# Tuning a minibinder against a glycosyltransferase 2-like protein

The target is a glycosyltransferase 2-like domain-containing protein from unclassified Lachnospiraceae, possibly just one domain of it.

Target sequence: MNEHKICFIICVNNNLFFEECVRYIHRLEVPDGVEVELLEIKGASSMTGGYNEGMHNSNAKYKVYMHQDAFLVNKYFISDIISIFQSDRNIGMIGLVGIQKLPESGLMWSGERVPGVYELEEGWERYRYDRKRDGLWEVEGIDGVLMATQYDIPWREDLFDGWDFYDLSQSFEMRKRGYRIVVPVHKQFWHQHDDKPVLSMWDYDKYRKRFIKEYFEK

The site centres on the target's stretch from Leu120 to Lys132, with a helix bearing Glu20 and Tyr24 nearby. The 64-residue binder pairs its first strand with this stretch, backbone to backbone, and lays its helix against target Trp124, Arg126 and Arg128.

Starting binder: SDVDMDKVAEYIQEEYDEYGADTEFVLIYKNPKSGNTYIFHIIIDEDDDGNIIITITTEVIPKN

Computed backbone of the complex, before any changes:
Amino acid sequence: MNEHKICFIICVNNNLFFEECVRYIHRLEVPDGVEVELLEIKGASSMTGGYNEGMHNSNAKYKVYMHQDAFLVNKYFISDIISIFQSDRNIGMIGLVGIQKLPESGLMWSGERVPGVYELEEGWERYRYDRKRDGLWEVEGIDGVLMATQYDIPWREDLFDGWDFYDLSQSFEMRKRGYRIVVPVHKQFWHQHDDKPVLSMWDYDKYRKRFIKEYFEK
Amino acid sequence: SDVDMDKVAEYIQEEYDEYGADTEFVLIYKNPKSGNTYIFHIIIDEDDDGNIIITITTEVIPKN
Repeated sequence: MNEHKICFIICVNNNLFFEECVRYIHRLEVPDGVEVELLEIKGASSMTGGYNEGMHNSNAKYKVYMHQDAFLVNKYFISDIISIFQSDRNIGMIGLVGIQKLPESGLMWSGERVPGVYELEEGWERYRYDRKRDGLWEVEGIDGVLMATQYDIPWREDLFDGWDFYDLSQSFEMRKRGYRIVVPVHKQFWHQHDDKPVLSMWDYDKYRKRFIKEYFEK
Repeated sequence: SDVDMDKVAEYIQEEYDEYGADTEFVLIYKNPKSGNTYIFHIIIDEDDDGNIIITITTEVIPKN
């Protein structure tokens, strides 16, 4: 593994979103001695499959798996992520938003997410902080909008062969290995495209039941 | 202008009304016409005389 390299891994099916996502990545400050790599994964049949392809095609120690429509607003993202990982070798994953205690339902959106992020009006978002709080949130899982790692572990293609639950399964696989999953309290702002895709409740519920069986009933 | 500053003031008042002084929050606005993204870092403080002090730092990420 190259300890001086960070790789952004993005599954892509919309080139306009991807081009804007890359524009934000290219404006990030790059610390001295750090190599930045970007892997575009086209034609993936599942998120876990695409992320495994990206993982195996990079020797970067630091890998950032993110959505094509996520736009990193914090220009110091790279140095912040690397600094967090270097502070504790037990940190397996860093997210932008996570759930401190995952409900028994497996529904991330039905629990209390950190940090407090919400849409105010069309085009407006708010990120609220306790100004005196510093450091990291400990979480059971992170949202798949962005998942940064410092260790390679397999994404569960055997169970999550679609577009749902790849994020929670990876979070739980990291935790099974004794790693911490964290979300920074401050500074990790992002923006997403306004379009909200229609969620397929049948496909989502199928993977939710698989997740519960694998991680809550075993 | 590109940003409705009355909205910024409204959100600051809402934050103060709910949480008071000694708070910090961030507003992000992406203007759909210009494509510019505006980041407002807002700190609400109270001085020794009880005056409320609002500090706004703005960062702009242009479309181009």

All structures and binding outcomes here come from computed models, not measurements. Each mutant is made from the running best and compared with it.

## 1. Positions 22 and 24

Is binding predicted to weaken with glutamate in place of Asp22 and aspartate in place of Glu24?

Result: Yes, it is. In the binder's first strand, Asp22 forms salt bridges with target Arg131 and Lys132, and Glu24 rests against Arg131. Both charges survive, so side-chain length may matter, but the mutant has no reliable pose to confirm this.

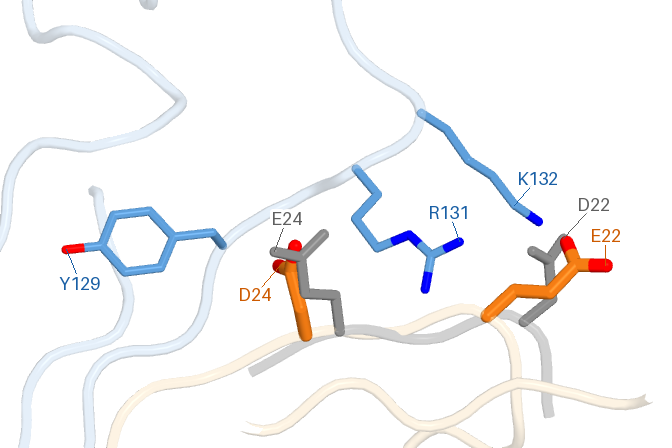
Glutamate at 22 and aspartate at 24 near target Tyr129, Arg131 and Lys132, with old side chains gray, new ones orange and target residues blue. Each close-up shows one of several predicted models, with close polar atoms joined by dashes; the text goes by what most predictions agree on, which may be fewer bonds.

## 2. Positions 30 and 45

What is the predicted net effect of proline in place of Lys30 and threonine in place of Asp45?

Result: A net loss, with no dependable model of the complex. Lys30 pairs with target Glu20 and makes a backbone hydrogen bond to Gly123, while second-strand Asp45 pairs with target Arg131. Both charges go, and proline lacks a backbone NH, so either change could be responsible.

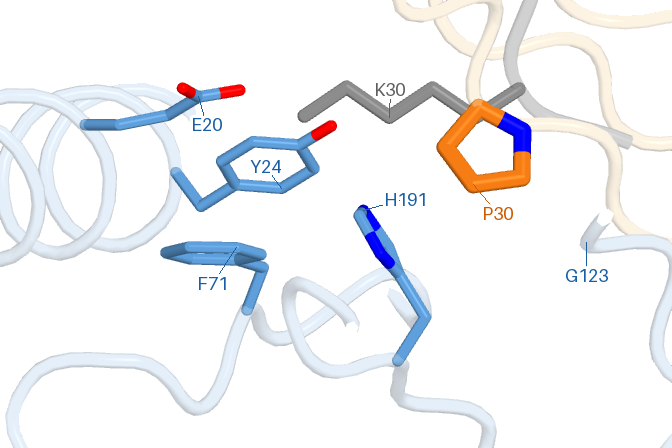
Proline in place of Lys30, near target Glu20, Tyr24 and Gly123.

## 3. Positions 15 and 26

Does predicted binding go down with arginine in place of Glu15 and tyrosine in place of Val26?

Result: Yes, it goes down, and the pose becomes uncertain. Helical Glu15 bridges to target Arg126 and Arg128, which would plausibly repel another arginine. Val26 lies against target Tyr129 and Phe189, but the tyrosine's own effect cannot be separated out.

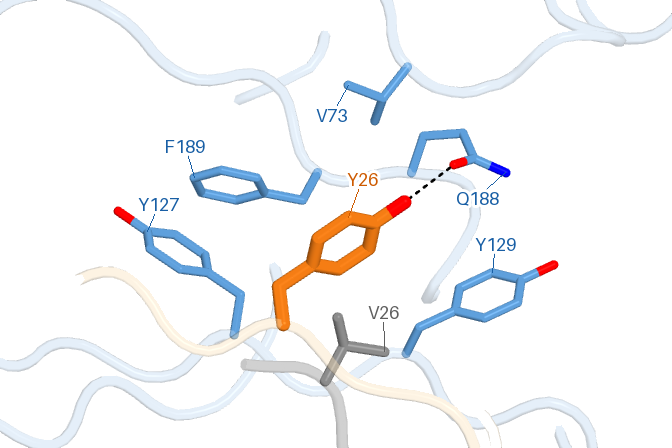
Tyrosine in place of Val26, near target Tyr127, Tyr129 and Phe189.

## 4. Positions 15 and 30

Might tryptophan in place of Glu15 and alanine in place of Lys30 be expected to bind more poorly?

Result: Yes, poorer binding is expected. Neither newcomer can keep the original salt bridges to the target. That is a likely cause, though no trustworthy pose emerges.

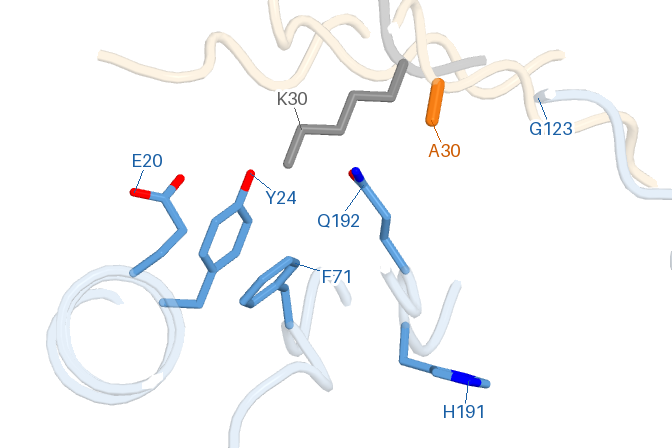
Alanine in place of Lys30, near target Glu20, Phe71 and Gln192.

## 5. Positions 19 and 29

Are tryptophan in place of Tyr19 and phenylalanine in place of Tyr29 predicted to help, hurt or do neither?

Result: They hurt in the model. Helical Tyr19 leans on target Arg128, and first-strand Tyr29 on target Gly123 and Trp124. Both positions stay aromatic, and without a settled pose the loss is unexplained.

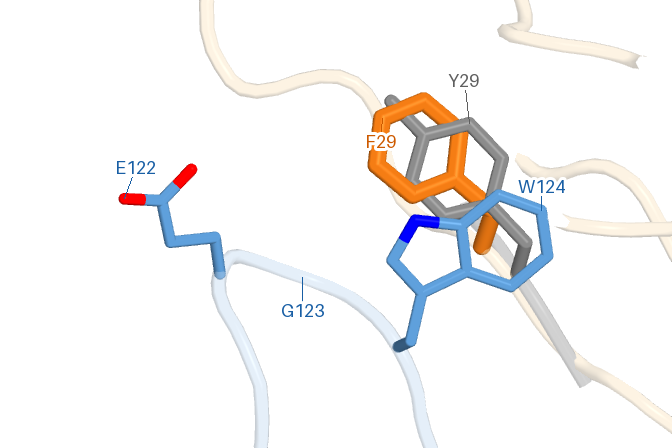
Phenylalanine in place of Tyr29, near target Glu122, Gly123 and Trp124.

## 6. Positions 26 and 29

How do tryptophan in place of Val26 and tryptophan in place of Tyr29 affect predicted recognition of the target?

Result: Predicted recognition improves, and this mutant becomes the running best. Trp26 keeps its backbone bond to target Tyr127 and now packs against that residue as well as Tyr129 and Phe189. Trp29 retains the contacts with target Gly123 and Trp124. A broad ring plausibly covers the aromatic patch better than valine, though neither change is tested alone.

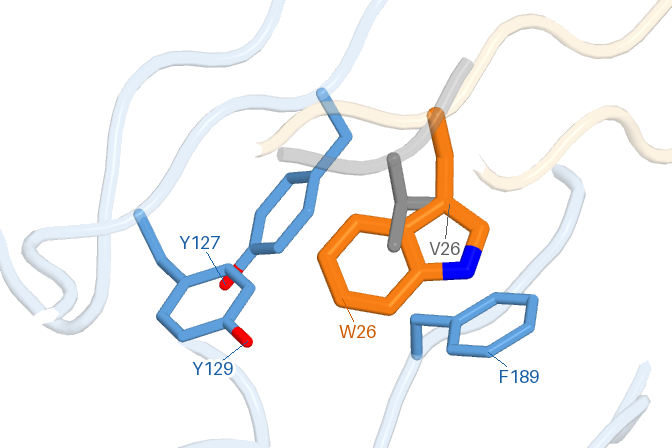
Tryptophan in place of Val26, beside target Tyr127, Tyr129 and Phe189.

## 7. Position 37

Is it true that isoleucine in place of Thr37 is predicted to bind more poorly?

Result: No, it is predicted to bind more strongly, and the change is kept. In the running best, this second-strand threonine only grazes target Tyr24 and His191. Isoleucine settles against Tyr24, suggesting that a larger nonpolar side chain suits that ring.

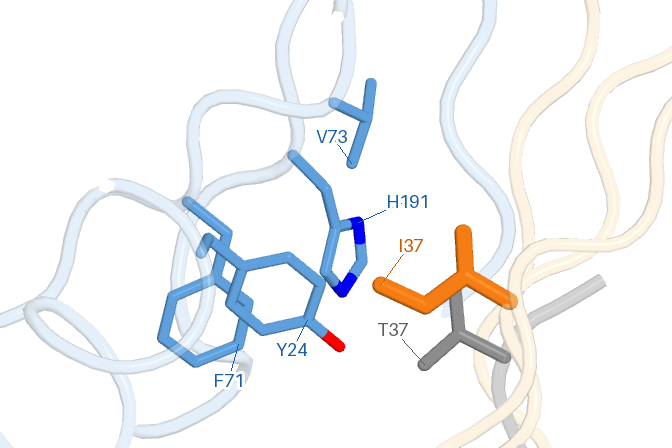
Isoleucine in place of Thr37, near target Tyr24, Phe71, Val73 and His191.

## 8. Positions 15 and 39

What net effect is computed for lysine in place of Glu15 and leucine in place of Ile39?

Result: A large net loss, with no credible pose. Lysine brings positive charge toward target Arg126 and Arg128, and leucine reshapes a second-strand contact with target Val73. Every mutant lacking Glu15 has fared worse, which suggests the acid matters, although each carries another change.

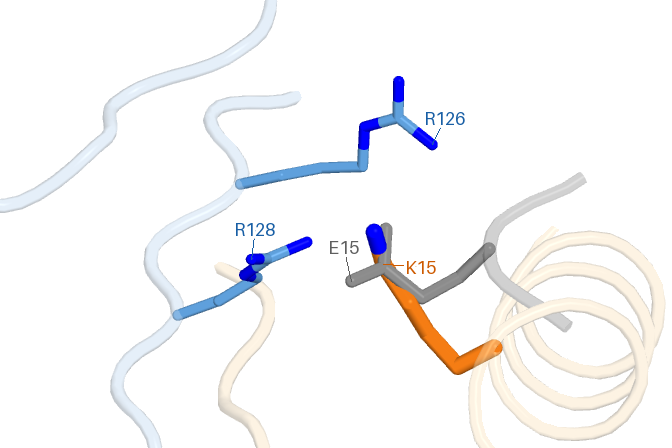
Lysine in place of Glu15, near target Arg126 and Arg128.

## 9. Position 43

Does modelled binding drop with tryptophan in place of Ile43?

Result: No, it stays about level, and the running best stands. Either side chain on this second strand merely brushes target Arg131, so the extra bulk apparently finds little to grip.

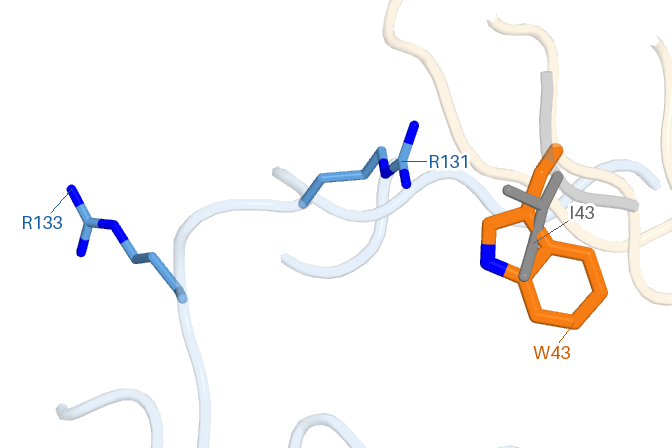
Tryptophan in place of Ile43, near target Arg131 and Arg133.

## 10. Position 28

Should we expect weaker binding with arginine in place of Ile28?

Result: Yes, much weaker binding is expected. First-strand Ile28 packs against target Tyr127 and Phe189. Arginine gains salt bridges to target Glu125 and Asp195 and hydrogen bonds to Gln192 and His193, but gives up Phe189. Meanwhile, binder Lys30, Ile37 and Ile39 lose target Glu20, Tyr24 and Val73, respectively. Accommodating the long side chain may cost more than its new bonds repay.

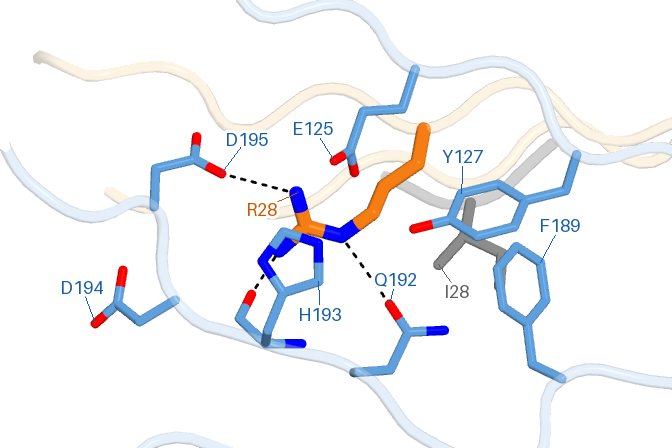
Arginine in place of Ile28, among target Glu125, Tyr127, Gln192, His193 and Asp195.

## 11. Positions 24 and 28

How would you rate alanine in place of Glu24 with asparagine in place of Ile28: predicted to help, hurt or be neutral?

Result: The pair is predicted to help greatly, giving a new running best. Ala24 gives up a salt bridge to target Arg131 but packs against it and Tyr129, restoring the starting design's backbone bond to Tyr129. Asn28 hydrogen-bonds to target Glu125 and Gln192 while still touching Phe189.

Nearby, binder Trp26 gains a bond to the backbone of target His186, and binder Lys30 a salt bridge to target Asp194. A compact polar residue at 28 may satisfy the target's polar groups without arginine's disruption, but the credit belongs to both changes together.

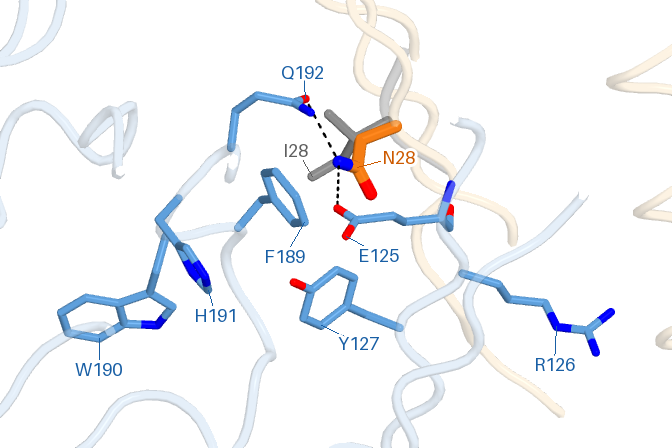
Asparagine in place of Ile28, near target Glu125, Phe189 and Gln192.

## 12. Positions 34 and 46

What happens to modelled recognition with threonine in place of Ser34 and lysine in place of Glu46?

Result: It looks essentially the same, and neither change is kept. Neither loop position 34 nor second-strand position 46 holds a lasting contact with the target, which probably explains why even a charge reversal is tolerated.

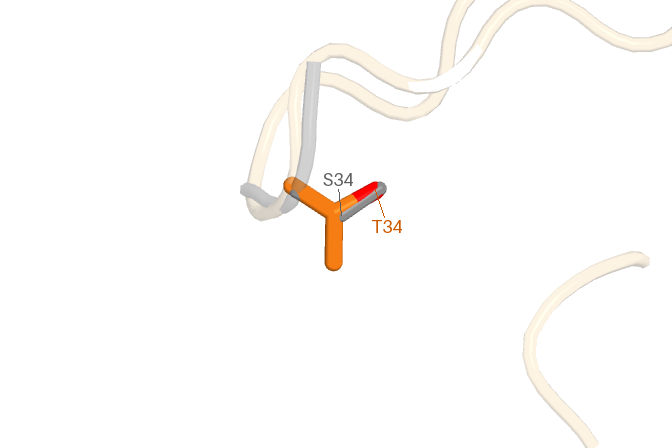
Threonine in place of Ser34, with no target residue close enough to draw.

## 13. Positions 22 and 62

Would you be right to predict poorer binding from serine in place of Asp22 and histidine in place of Pro62?

Result: Yes, predicted binding is far poorer. Serine loses the salt bridges to target Arg131 and Lys132, and His62, in the binder's tail, loses proline's backbone bond to target Arg27. Binder Ala24 and Trp26 also lose their bonds to target Tyr129 and His186. Asp22 may anchor this end of the strand, though the tail change could contribute.

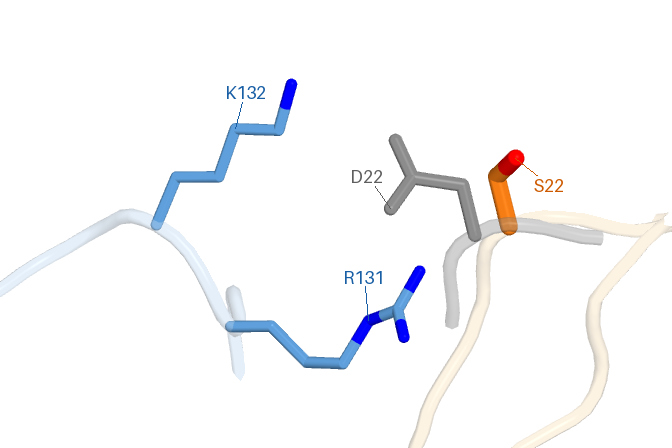
Serine in place of Asp22, near target Arg131 and Lys132.

## 14. Position 58

What is the expected net effect of isoleucine in place of Thr58?

Result: Essentially none, so the running best stays. This third-strand position has no persistent target contact with either residue, leaving the added nonpolar surface without a partner there.

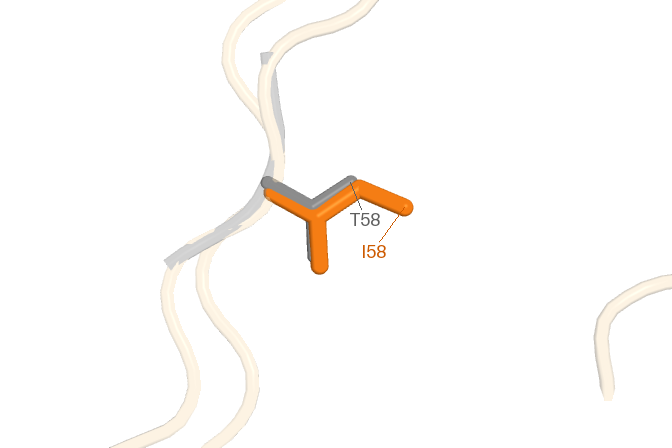
Isoleucine in place of Thr58, with no target residue close enough to draw.

## 15. Position 63

Does computed binding fall with alanine in place of Lys63?

Result: No, it holds about level, and the change is not adopted. This tail residue bonds to target Arg27 through its backbone, which alanine does too, so the lysine side chain seems dispensable.

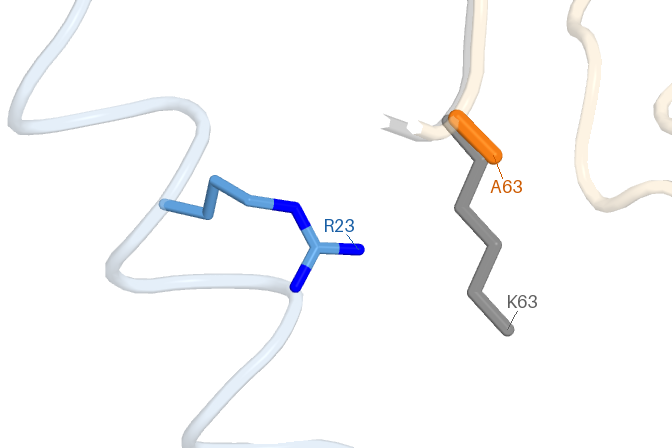
Alanine in place of Lys63, near target Arg23.

## 16. Position 51

Might lysine in place of Asn51 be expected to weaken binding?

Result: No, binding should be similar, and the running best is unchanged. Neither residue at this third-strand position engages the target consistently.

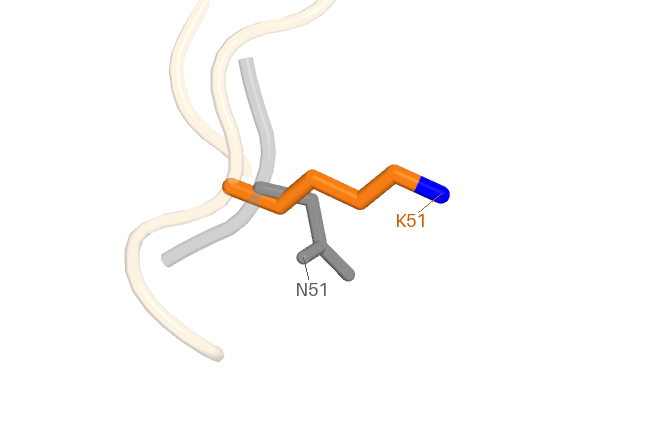
Lysine in place of Asn51, with no target residue close enough to draw.

## 17. Position 34

Is threonine in place of Ser34, on its own, predicted to be helpful, harmful or neutral?

Result: Neutral in the model, so it is not kept. As in mutant 12, the extra methyl group finds no stable partner on the target.

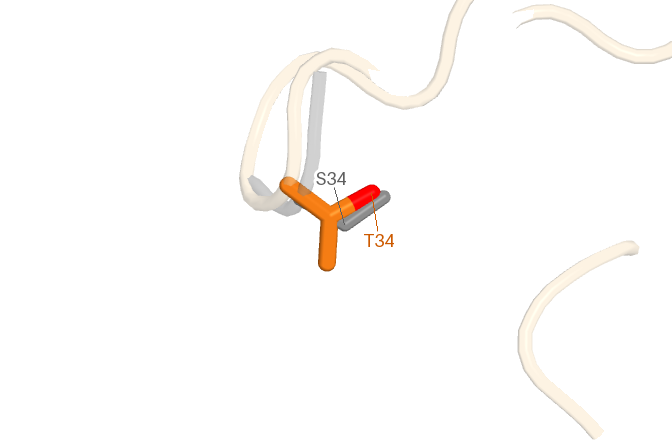
Threonine alone in place of Ser34, with no target residue close enough to draw.

## What this target wants

The overall best is mutant 11, carrying Ala24, Trp26, Asn28, Trp29 and Ile37. Its modelled interface is confident, and it is predicted to bind far better than the start.

Final binder: SDVDMDKVAEYIQEEYDEYGADTAFWLNWKNPKSGNIYIFHIIIDEDDDGNIIITITTEVIPKN

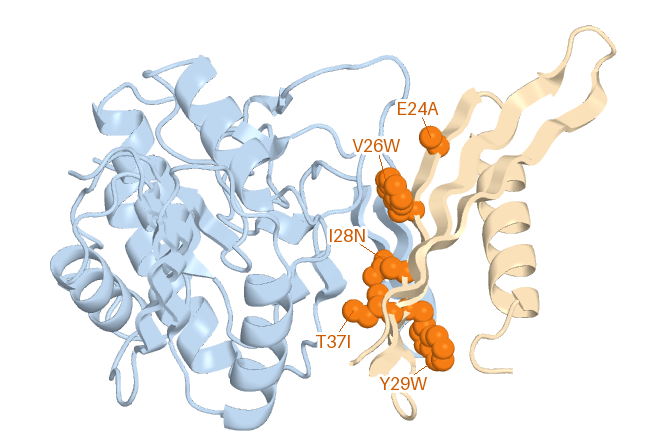
The whole final complex, target pale blue and binder pale orange, with side chains that differ from the start as orange spheres.

The predictions favor a binder whose positions 24, 26 and 28 pair through the backbone with target Tyr129, Tyr127 and Glu125. Along that strand, they favor a small residue at 24 together with a compact hydrogen-bonding one at 28, and tryptophans together at 26 and 29. Isoleucine at 37 suits target Tyr24. Binder Val3, Val8, Tyr11, Leu27 and Phe40 cluster around target Trp124, though none is varied here.

The models also favor keeping complementary charges: Glu15 for target Arg126 and Arg128, Asp22 for Arg131 and Lys132, Asp45 for Arg131, and Lys30 for Glu20 and Asp194. That evidence comes from paired changes, so individual contributions remain uncertain.

They argue against removing or reversing those charges, and against a long arginine at 28, despite its extra bonds. The changes tried at 34, 43, 46, 51, 58 and 63, where side chains have little hold on the target, make little predicted difference.